Researcher: The target is acyl carrier protein from Pseudomonas.

Target sequence: MLLVGFSVRFETEGKVIELLSDYFSMDYGVIVLGSSLVEDLYVDSIELLEIVMMLNDAFGIVLPEREVANLRVVDDICCLVWAEQSLIDN

Starting antibody Fv: VH: EVQLQQPGPVLVKPGPSVKISCKASGFTLTKHVIHWVKQSHGKSLEWIGLVFPSNGETYYNQQFKGKATLTVDTSSSTAYMDLNSLTSEDSAVYYCTRYEPSTRAFDVWGTGTTVTVSS VL: QIVLTQSPALMAASPGEKVTITCSVSSSVSKHKLHWYQQKSETSPKPWIYGASNLFSGVPVRFSGSGSGTSYSLTISSMEAEDAATYYCQQNSSLSITFGGGTKLEIK

A model of the two together, with the target as the first chain:
Amino acid sequence: MLLVGFSVRFETEGKVIELLSDYFSMDYGVIVLGSSLVEDLYVDSIELLEIVMMLNDAFGIVLPEREVANLRVVDDICCLVWAEQSLIDN
Amino acid sequence: EVQLQQPGPVLVKPGPSVKISCKASGFTLTKHVIHWVKQSHGKSLEWIGLVFPSNGETYYNQQFKGKATLTVDTSSSTAYMDLNSLTSEDSAVYYCTRYEPSTRAFDVWGTGTTVTVSS
Amino acid sequence: QIVLTQSPALMAASPGEKVTITCSVSSSVSKHKLHWYQQKSETSPKPWIYGASNLFSGVPVRFSGSGSGTSYSLTISSMEAEDAATYYCQQNSSLSITFGGGTKLEIK
């Protein structure tokens, strides 16, 4: 039996990458889990705030500002979204 | 025909406030951050601040805190800027503009509103 | 705050001349966050070049942009009368958004 947690995590990763790709108008394979927000995607503070709001709306969550400050790579975003989804799902 | 429409020139006296509208058409306002820019007498451009139309959050240039208040009415697709306590130093052209993530630039500019504060 | 210094503040060029306008940035910025706008008298700024070197749609190919770090330029390979305007560089690193003072370019 496949674990529901693994399936939802992969779905979360796919959706995060899709949302970021749409936000920057990048082709589908350009952004990967290891992509650095600063060094690869050139994300600044204004964009980070907009991306957080986009993620909150898309996943029905509220990403904590303290945790957002620690995000470095796309996988960090996926982990934070997954954690916040798990808190809401009970 | 993506547009940001602003009112024409306004002449006001020192002291009261003025509210400048910025009506979006041809795009979904809640998908873009709206910024405001001051241009003094055909010279320098100064960033005033931004508003996120999806939730109304704002961030201001320190120099405009307390001077400008940015709001949005999503039902009318309109952003607003309130300038209070008007002085002659507030006489300028004011623009709203749209931030576009794919270029990271301001790709659509409002028509501009000239505010003249007379004595 | 990051200061953008444009040079020259004012210049004139004859039709066909090569024009170069510079933007010096007080601290290094990503070139992806450095942009140029064209503004003609009594009109709104127009998006012109983004990410230091990419032309917006409709911008004539005689325009080009280059630079990185603290030094950026806009070049017109062959001046035309319609290119007379004021050009502004702009950077948007962090929540600090600043513009250059502008370069007014006139036709001789």

Modeller: All structures and binding effects discussed here are computed, not measured.

Researcher: Numbering each chain sequentially, with HC for heavy and LC for light, what does HC Y99K in CDR-H3 do?

Modeller: It is expected to help, and becomes the current lead. Tyr99 hydrogen-bonded to and rested against the target's Glu47. Lys99 forms salt bridges with both Glu47 and Glu50, so a positive charge seems to suit this acidic helix.

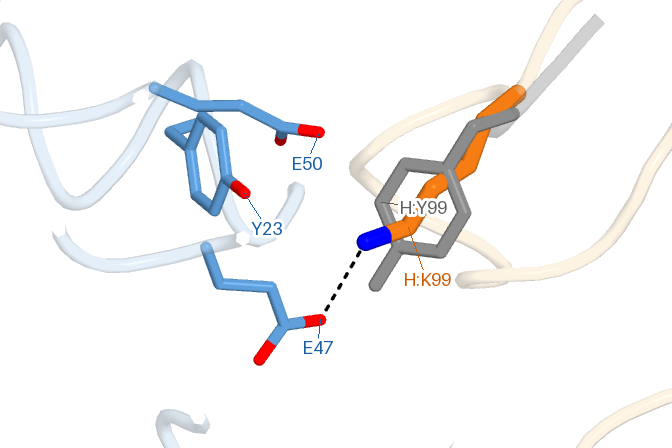
HC Y99K with target Tyr23, Glu47 and Glu50; close-ups show the old side chain in gray, the new in orange and target residues in blue. These views use one predicted model apiece and draw its polar contacts as dashes; some don't hold up in repeat predictions, and the text doesn't count them.

Researcher: And LC K33H, in CDR-L1?

Modeller: It ranks worse, so Lys33 stays. Histidine keeps the hydrogen bond to the target's Tyr42 backbone and lies against Asp44, but gives up lysine's salt bridges to Asp44 and Glu47. In this setting, a mostly neutral ring apparently offers too little in return.

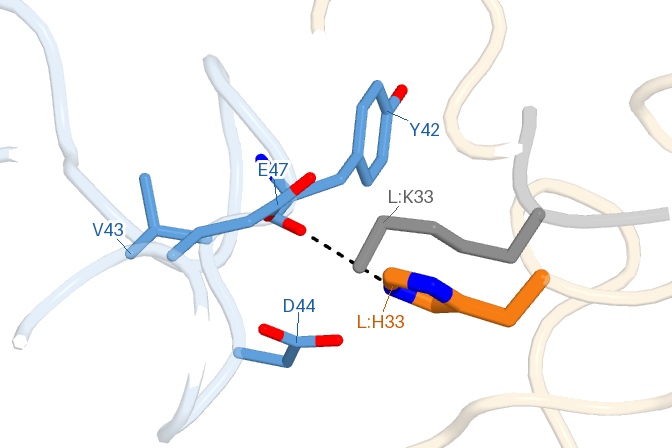
LC K33H with target Tyr42, Val43, Asp44 and Glu47.

Researcher: What about HC S54G+K99Y+P101F with LC L95D?

Modeller: The calculation strongly disfavors the set, which is dropped. No reliable binding arrangement emerges, so there are no new contacts to interpret. Removing the salt-bridging HC Lys99 and adding an aspartate near an acidic surface are plausible liabilities, but no single replacement can be blamed.

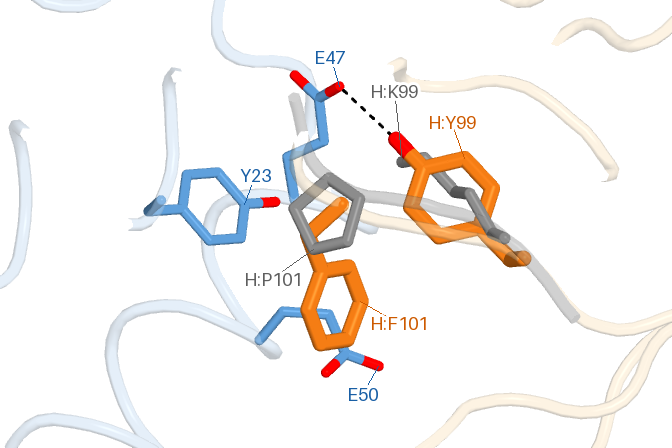
HC P101F+K99Y with target Tyr23, Glu47 and Glu50.

Researcher: How does HC Y59H in CDR-H2 compare?

Modeller: It ranks about the same, and Tyr59 is retained. Tyrosine covers the target's Ile46 and Leu49, while the smaller histidine reaches only Leu49. That contact with Ile46 appears dispensable.

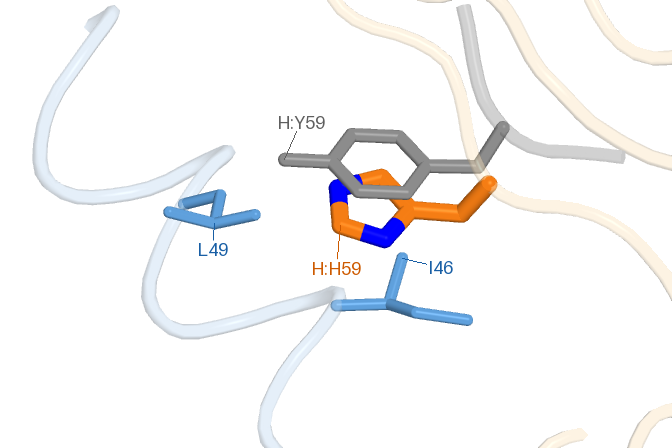
HC Y59H with target Ile46 and Leu49.

Researcher: What happens with HC P101I in CDR-H3?

Modeller: The modelled interface is about as good as before, so Pro101 remains. Both nonpolar side chains sit against the target's Tyr23, and isoleucine finds no additional partner. Elsewhere, HC Phe52 loses touch with target Met53.

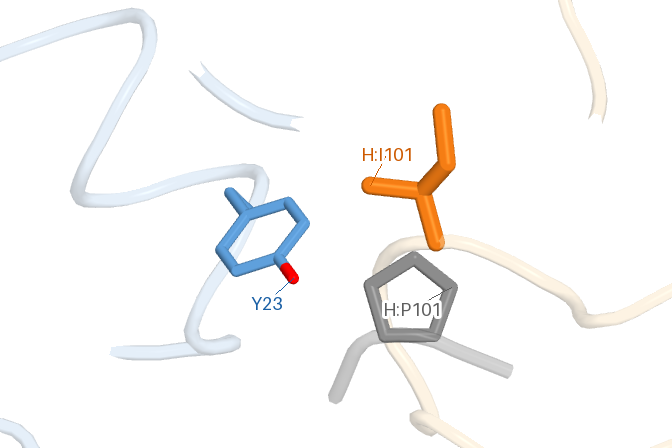
HC P101I with target Tyr23.

Researcher: What comes of HC F52Y+S102G with LC N92S+L95N?

Modeller: The modelled interface improves, and all four enter the current lead. In CDR-H2, Phe52 lay against target Ile46, Leu49, Glu50 and Met53, whereas Tyr52 sits farther along the helix, on Met53, Met54 and Asp57. HC Gly102 gives up serine's backbone hydrogen bond to target Tyr23.

In CDR-L3, Ser92 hydrogen-bonds to target Asp44, which asparagine only grazed, and Asn95 takes over leucine's contact with Ser45. HC His35 also gains a hydrogen bond to target Glu50, and HC Trp47 meets Ile46. This step alone cannot apportion the credit.

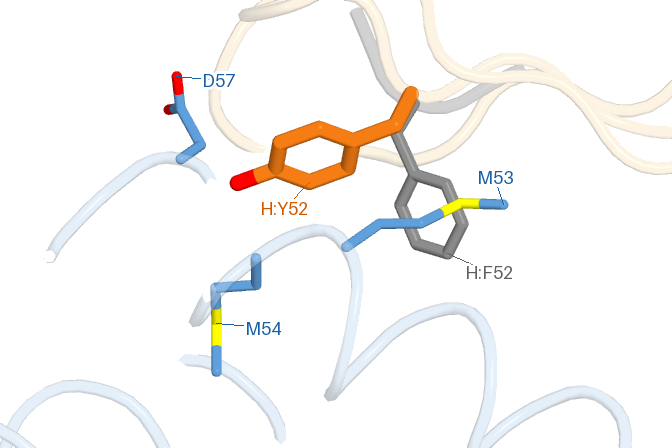
HC F52Y with target Met53, Met54 and Asp57, the old binder overlaid on the new pose.

Researcher: Suppose LC S92N restores the asparagine alone.

Modeller: That is expected to hurt, so Ser92 is kept. The hydrogen bond to target Asp44 disappears, leaving asparagine just brushing Asp44 and Glu47, and HC Asn55 loses contact with target Asp57. This isolates a contribution from serine, whose short hydroxyl side chain probably meets the carboxylate at a better distance.

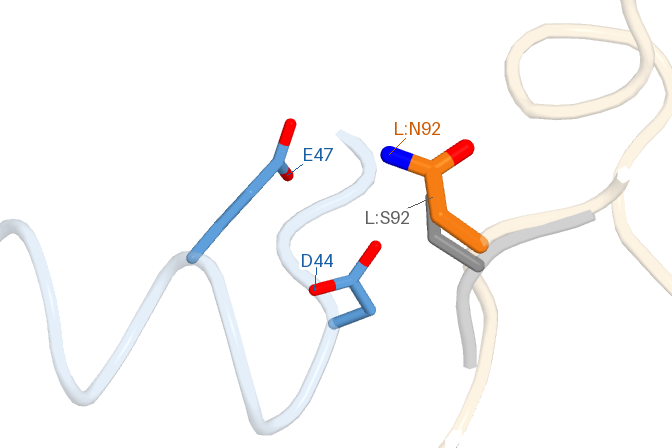
LC S92N with target Asp44 and Glu47.

Researcher: What does LC S30R do in CDR-L1?

Modeller: The ranking hardly moves, and the current lead stands. Serine scarcely reached the target's Tyr42, while arginine lies against it and forms a salt bridge with Glu39. The cost of immobilizing and desolvating a long, charged side chain may cancel the gain.

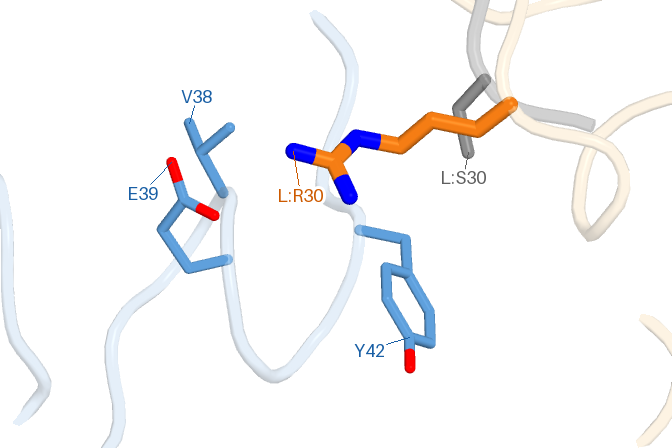
LC S30R with target Val38, Glu39 and Tyr42.

Researcher: How does LC K33H fare in the current lead?

Modeller: Here the calculation favors it, and it is carried forward. His33 again sacrifices lysine's salt bridges and keeps the bond to the target's Tyr42 backbone, but now also hydrogen-bonds to Asp44 and nestles against Asp44 and Glu47. LC Ser94 gains a backbone hydrogen bond to target Ser45, although HC Lys99 loses its bridge to Glu47 and HC Arg104 its bond to Tyr42.

The four replacements adopted since the earlier attempt presumably position histidine more suitably. A replacement's value can depend on the rest of the binder.

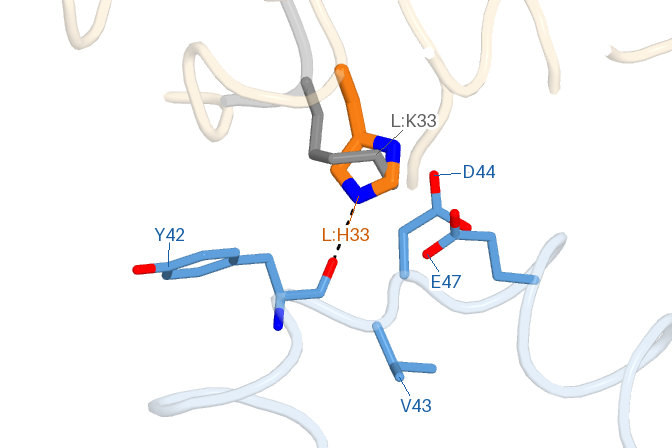
LC K33H with target Tyr42, Val43, Asp44 and Glu47.

Researcher: And HC E57P, in CDR-H2?

Modeller: It is expected to make little difference, so Glu57 stays. Proline touches the target's Met53 just as glutamate did, suggesting that this contact needs no charge.

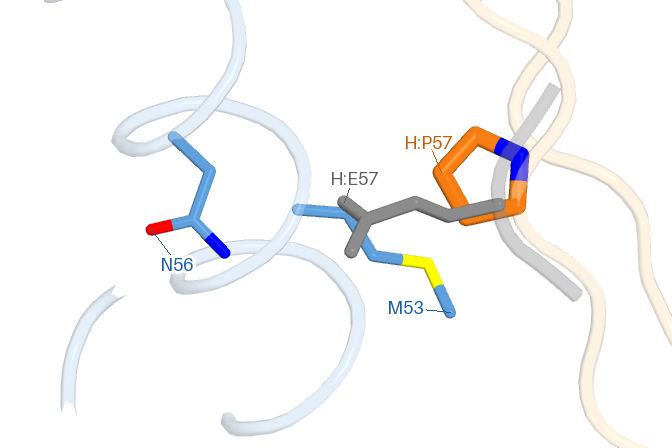
HC E57P with target Met53 and Asn56.

Researcher: What about HC Y52P+N55P+G102Y with LC H33Q?

Modeller: The combination ranks far worse and is discarded. The prediction settles on no dependable pose. HC Tyr52 and Asn55 had contacted the target's helix around Asp57, and LC His33 had bonded to its loop at Tyr42 and Asp44, so both regions are disturbed at once. Two prolines might also distort CDR-H2, but the individual effects cannot be separated.

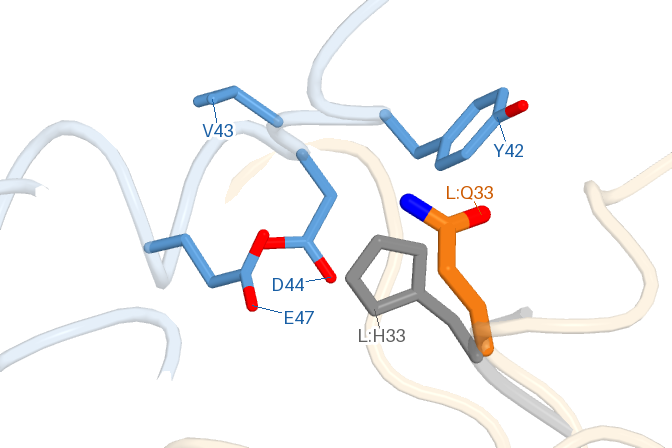
LC H33Q with target Tyr42, Val43, Asp44 and Glu47, the variant overlaid on the earlier design's pose.

Researcher: What is the effect of HC Y52R alone?

Modeller: The modelled interface deteriorates sharply, so Tyr52 remains. Arginine still touches the target's Met53 and Met54 and turns the Asp57 contact into a salt bridge, so the contacts alone do not explain the drop. A flat aromatic ring may fit the two methionines better than a flexible, charged chain.

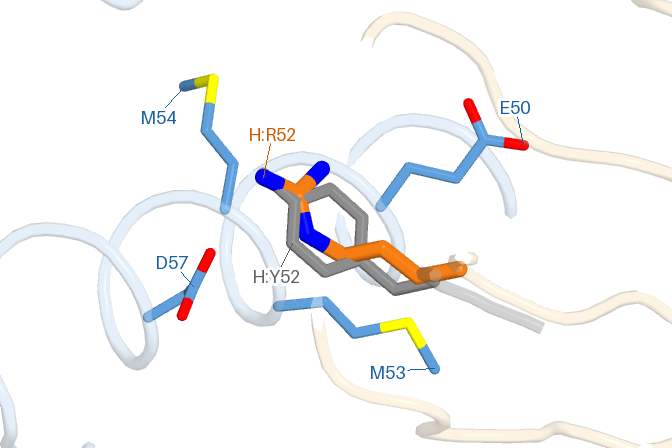
HC Y52R with target Glu50, Met53, Met54 and Asp57.

Researcher: And HC K99F, back in CDR-H3?

Modeller: It is expected to hurt badly, and Lys99 is kept. The salt bridge to target Glu50 gives way to a nonpolar ring against that carboxylate. The pose shifts, and HC Arg104 loses contact with target Phe24. Together with lysine's advantage over tyrosine, this suggests the site prefers positive charge to an aromatic ring.

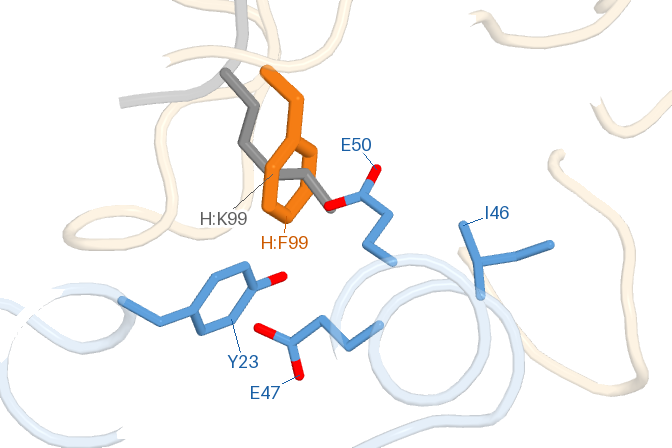
HC K99F with target Tyr23, Ile46, Glu47 and Glu50.

Researcher: How does HC S54G in CDR-H2 do on its own?

Modeller: It ranks better and joins the current lead. Glycine forfeits serine's hydrogen bond to target Asp57, but its neighbors gain: HC Asn55 bonds to the target's Met53 backbone, and HC Glu57 to Asn56. HC Arg104 also recovers its bond to the target's Tyr42 backbone, though it and LC His33 lose some contact with Glu47. Removing the side chain probably lets the loop settle more comfortably against the helix.

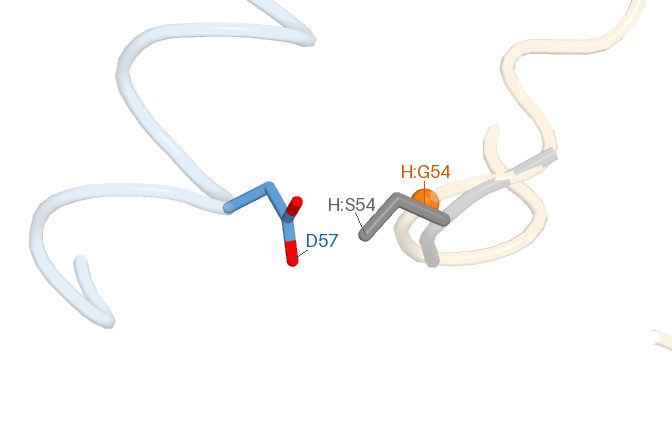
HC S54G with target Asp57.

Researcher: What does HC Y52T give?

Modeller: The calculation heavily disfavors it, leaving Tyr52 in place. Threonine reaches only target Met53, losing Met54 and Asp57, and the new hydrogen bonds from HC Asn55 and Glu57 vanish. The ring seems both to cover the helix and to hold the loop in position.

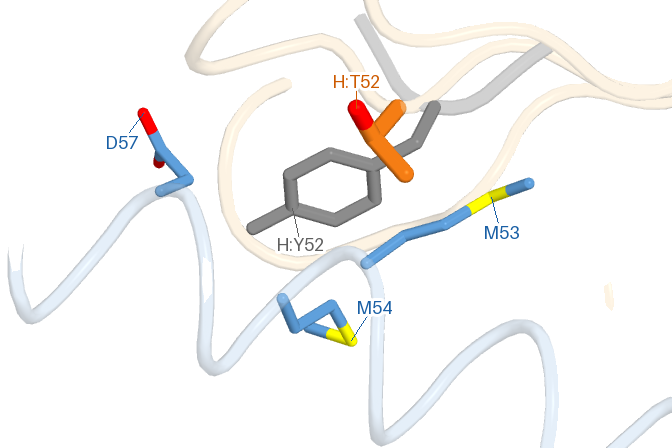
HC Y52T with target Met53, Met54 and Asp57.

Researcher: And HC G54L?

Modeller: It ranks much worse, so Gly54 stays. Leucine presses against target Asp57, which glycine hardly touched. HC Tyr52 and Asn55 both lose that residue, and Asn55 also loses its bond to the target's Met53 backbone. With glycine ahead of serine and far ahead of leucine, the likely explanation is that side chains here crowd out better contacts.

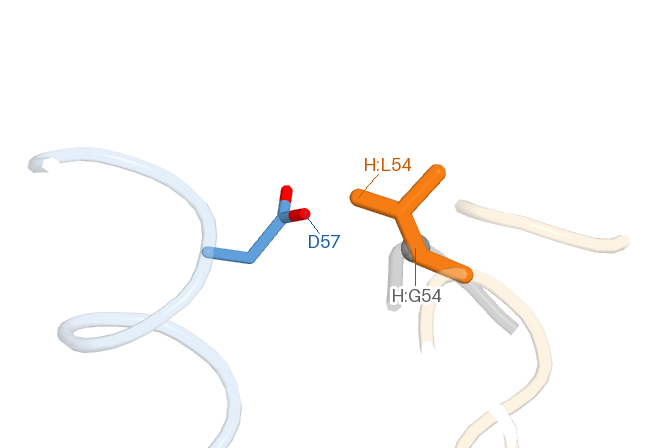
HC G54L with target Asp57.

Researcher: Which design is best overall?

Modeller: The current lead, carrying HC F52Y+S54G+Y99K+S102G and LC K33H+N92S+L95N. It ranks far better than the start, and its interface is predicted with confidence.

Final sequence: VH: EVQLQQPGPVLVKPGPSVKISCKASGFTLTKHVIHWVKQSHGKSLEWIGLVYPGNGETYYNQQFKGKATLTVDTSSSTAYMDLNSLTSEDSAVYYCTRKEPGTRAFDVWGTGTTVTVSS VL: QIVLTQSPALMAASPGEKVTITCSVSSSVSKHHLHWYQQKSETSPKPWIYGASNLFSGVPVRFSGSGSGTSYSLTISSMEAEDAATYYCQQSSSNSITFGGGTKLEIK

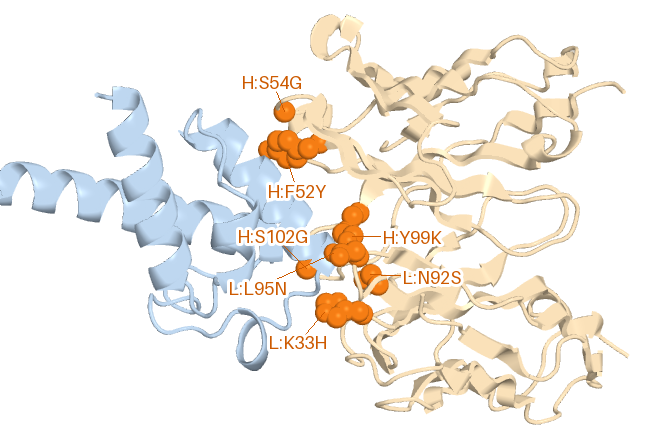
The final complex, with the target pale blue, the binder pale orange and side chains that differ from the start as orange spheres.

Researcher: What does this target want from a binder?

Modeller: The predictions favor positive charge facing the acidic stretch of its helix. HC Lys99 pairs with target Glu50, supported by HC His35. HC Arg104, never replaced, pairs with target Glu47 and bonds to the Leu41 and Tyr42 backbone.

Around target Asp44 and Ser45, they favor well-placed hydrogen-bonding groups: LC Ser92 and, given suitable surroundings, LC His33. LC Asn95 bonds to Ser45, though its benefit was never isolated.

At target Met53, Met54 and Asp57, they favor the aromatic ring of HC Tyr52, with glycine at HC 54 leaving room for neighboring hydrogen bonds. HC Trp47 and LC Ile97 cover target Ile46, and HC Tyr59 covers Leu49.

The calculations argue against aromatics at HC 99, arginine or threonine at HC 52, bulk at HC 54 and asparagine at LC 92. An extra salt bridge is not enough by itself: the one from LC 30 brings no predicted gain, and the one from HC 52 comes with a large predicted loss.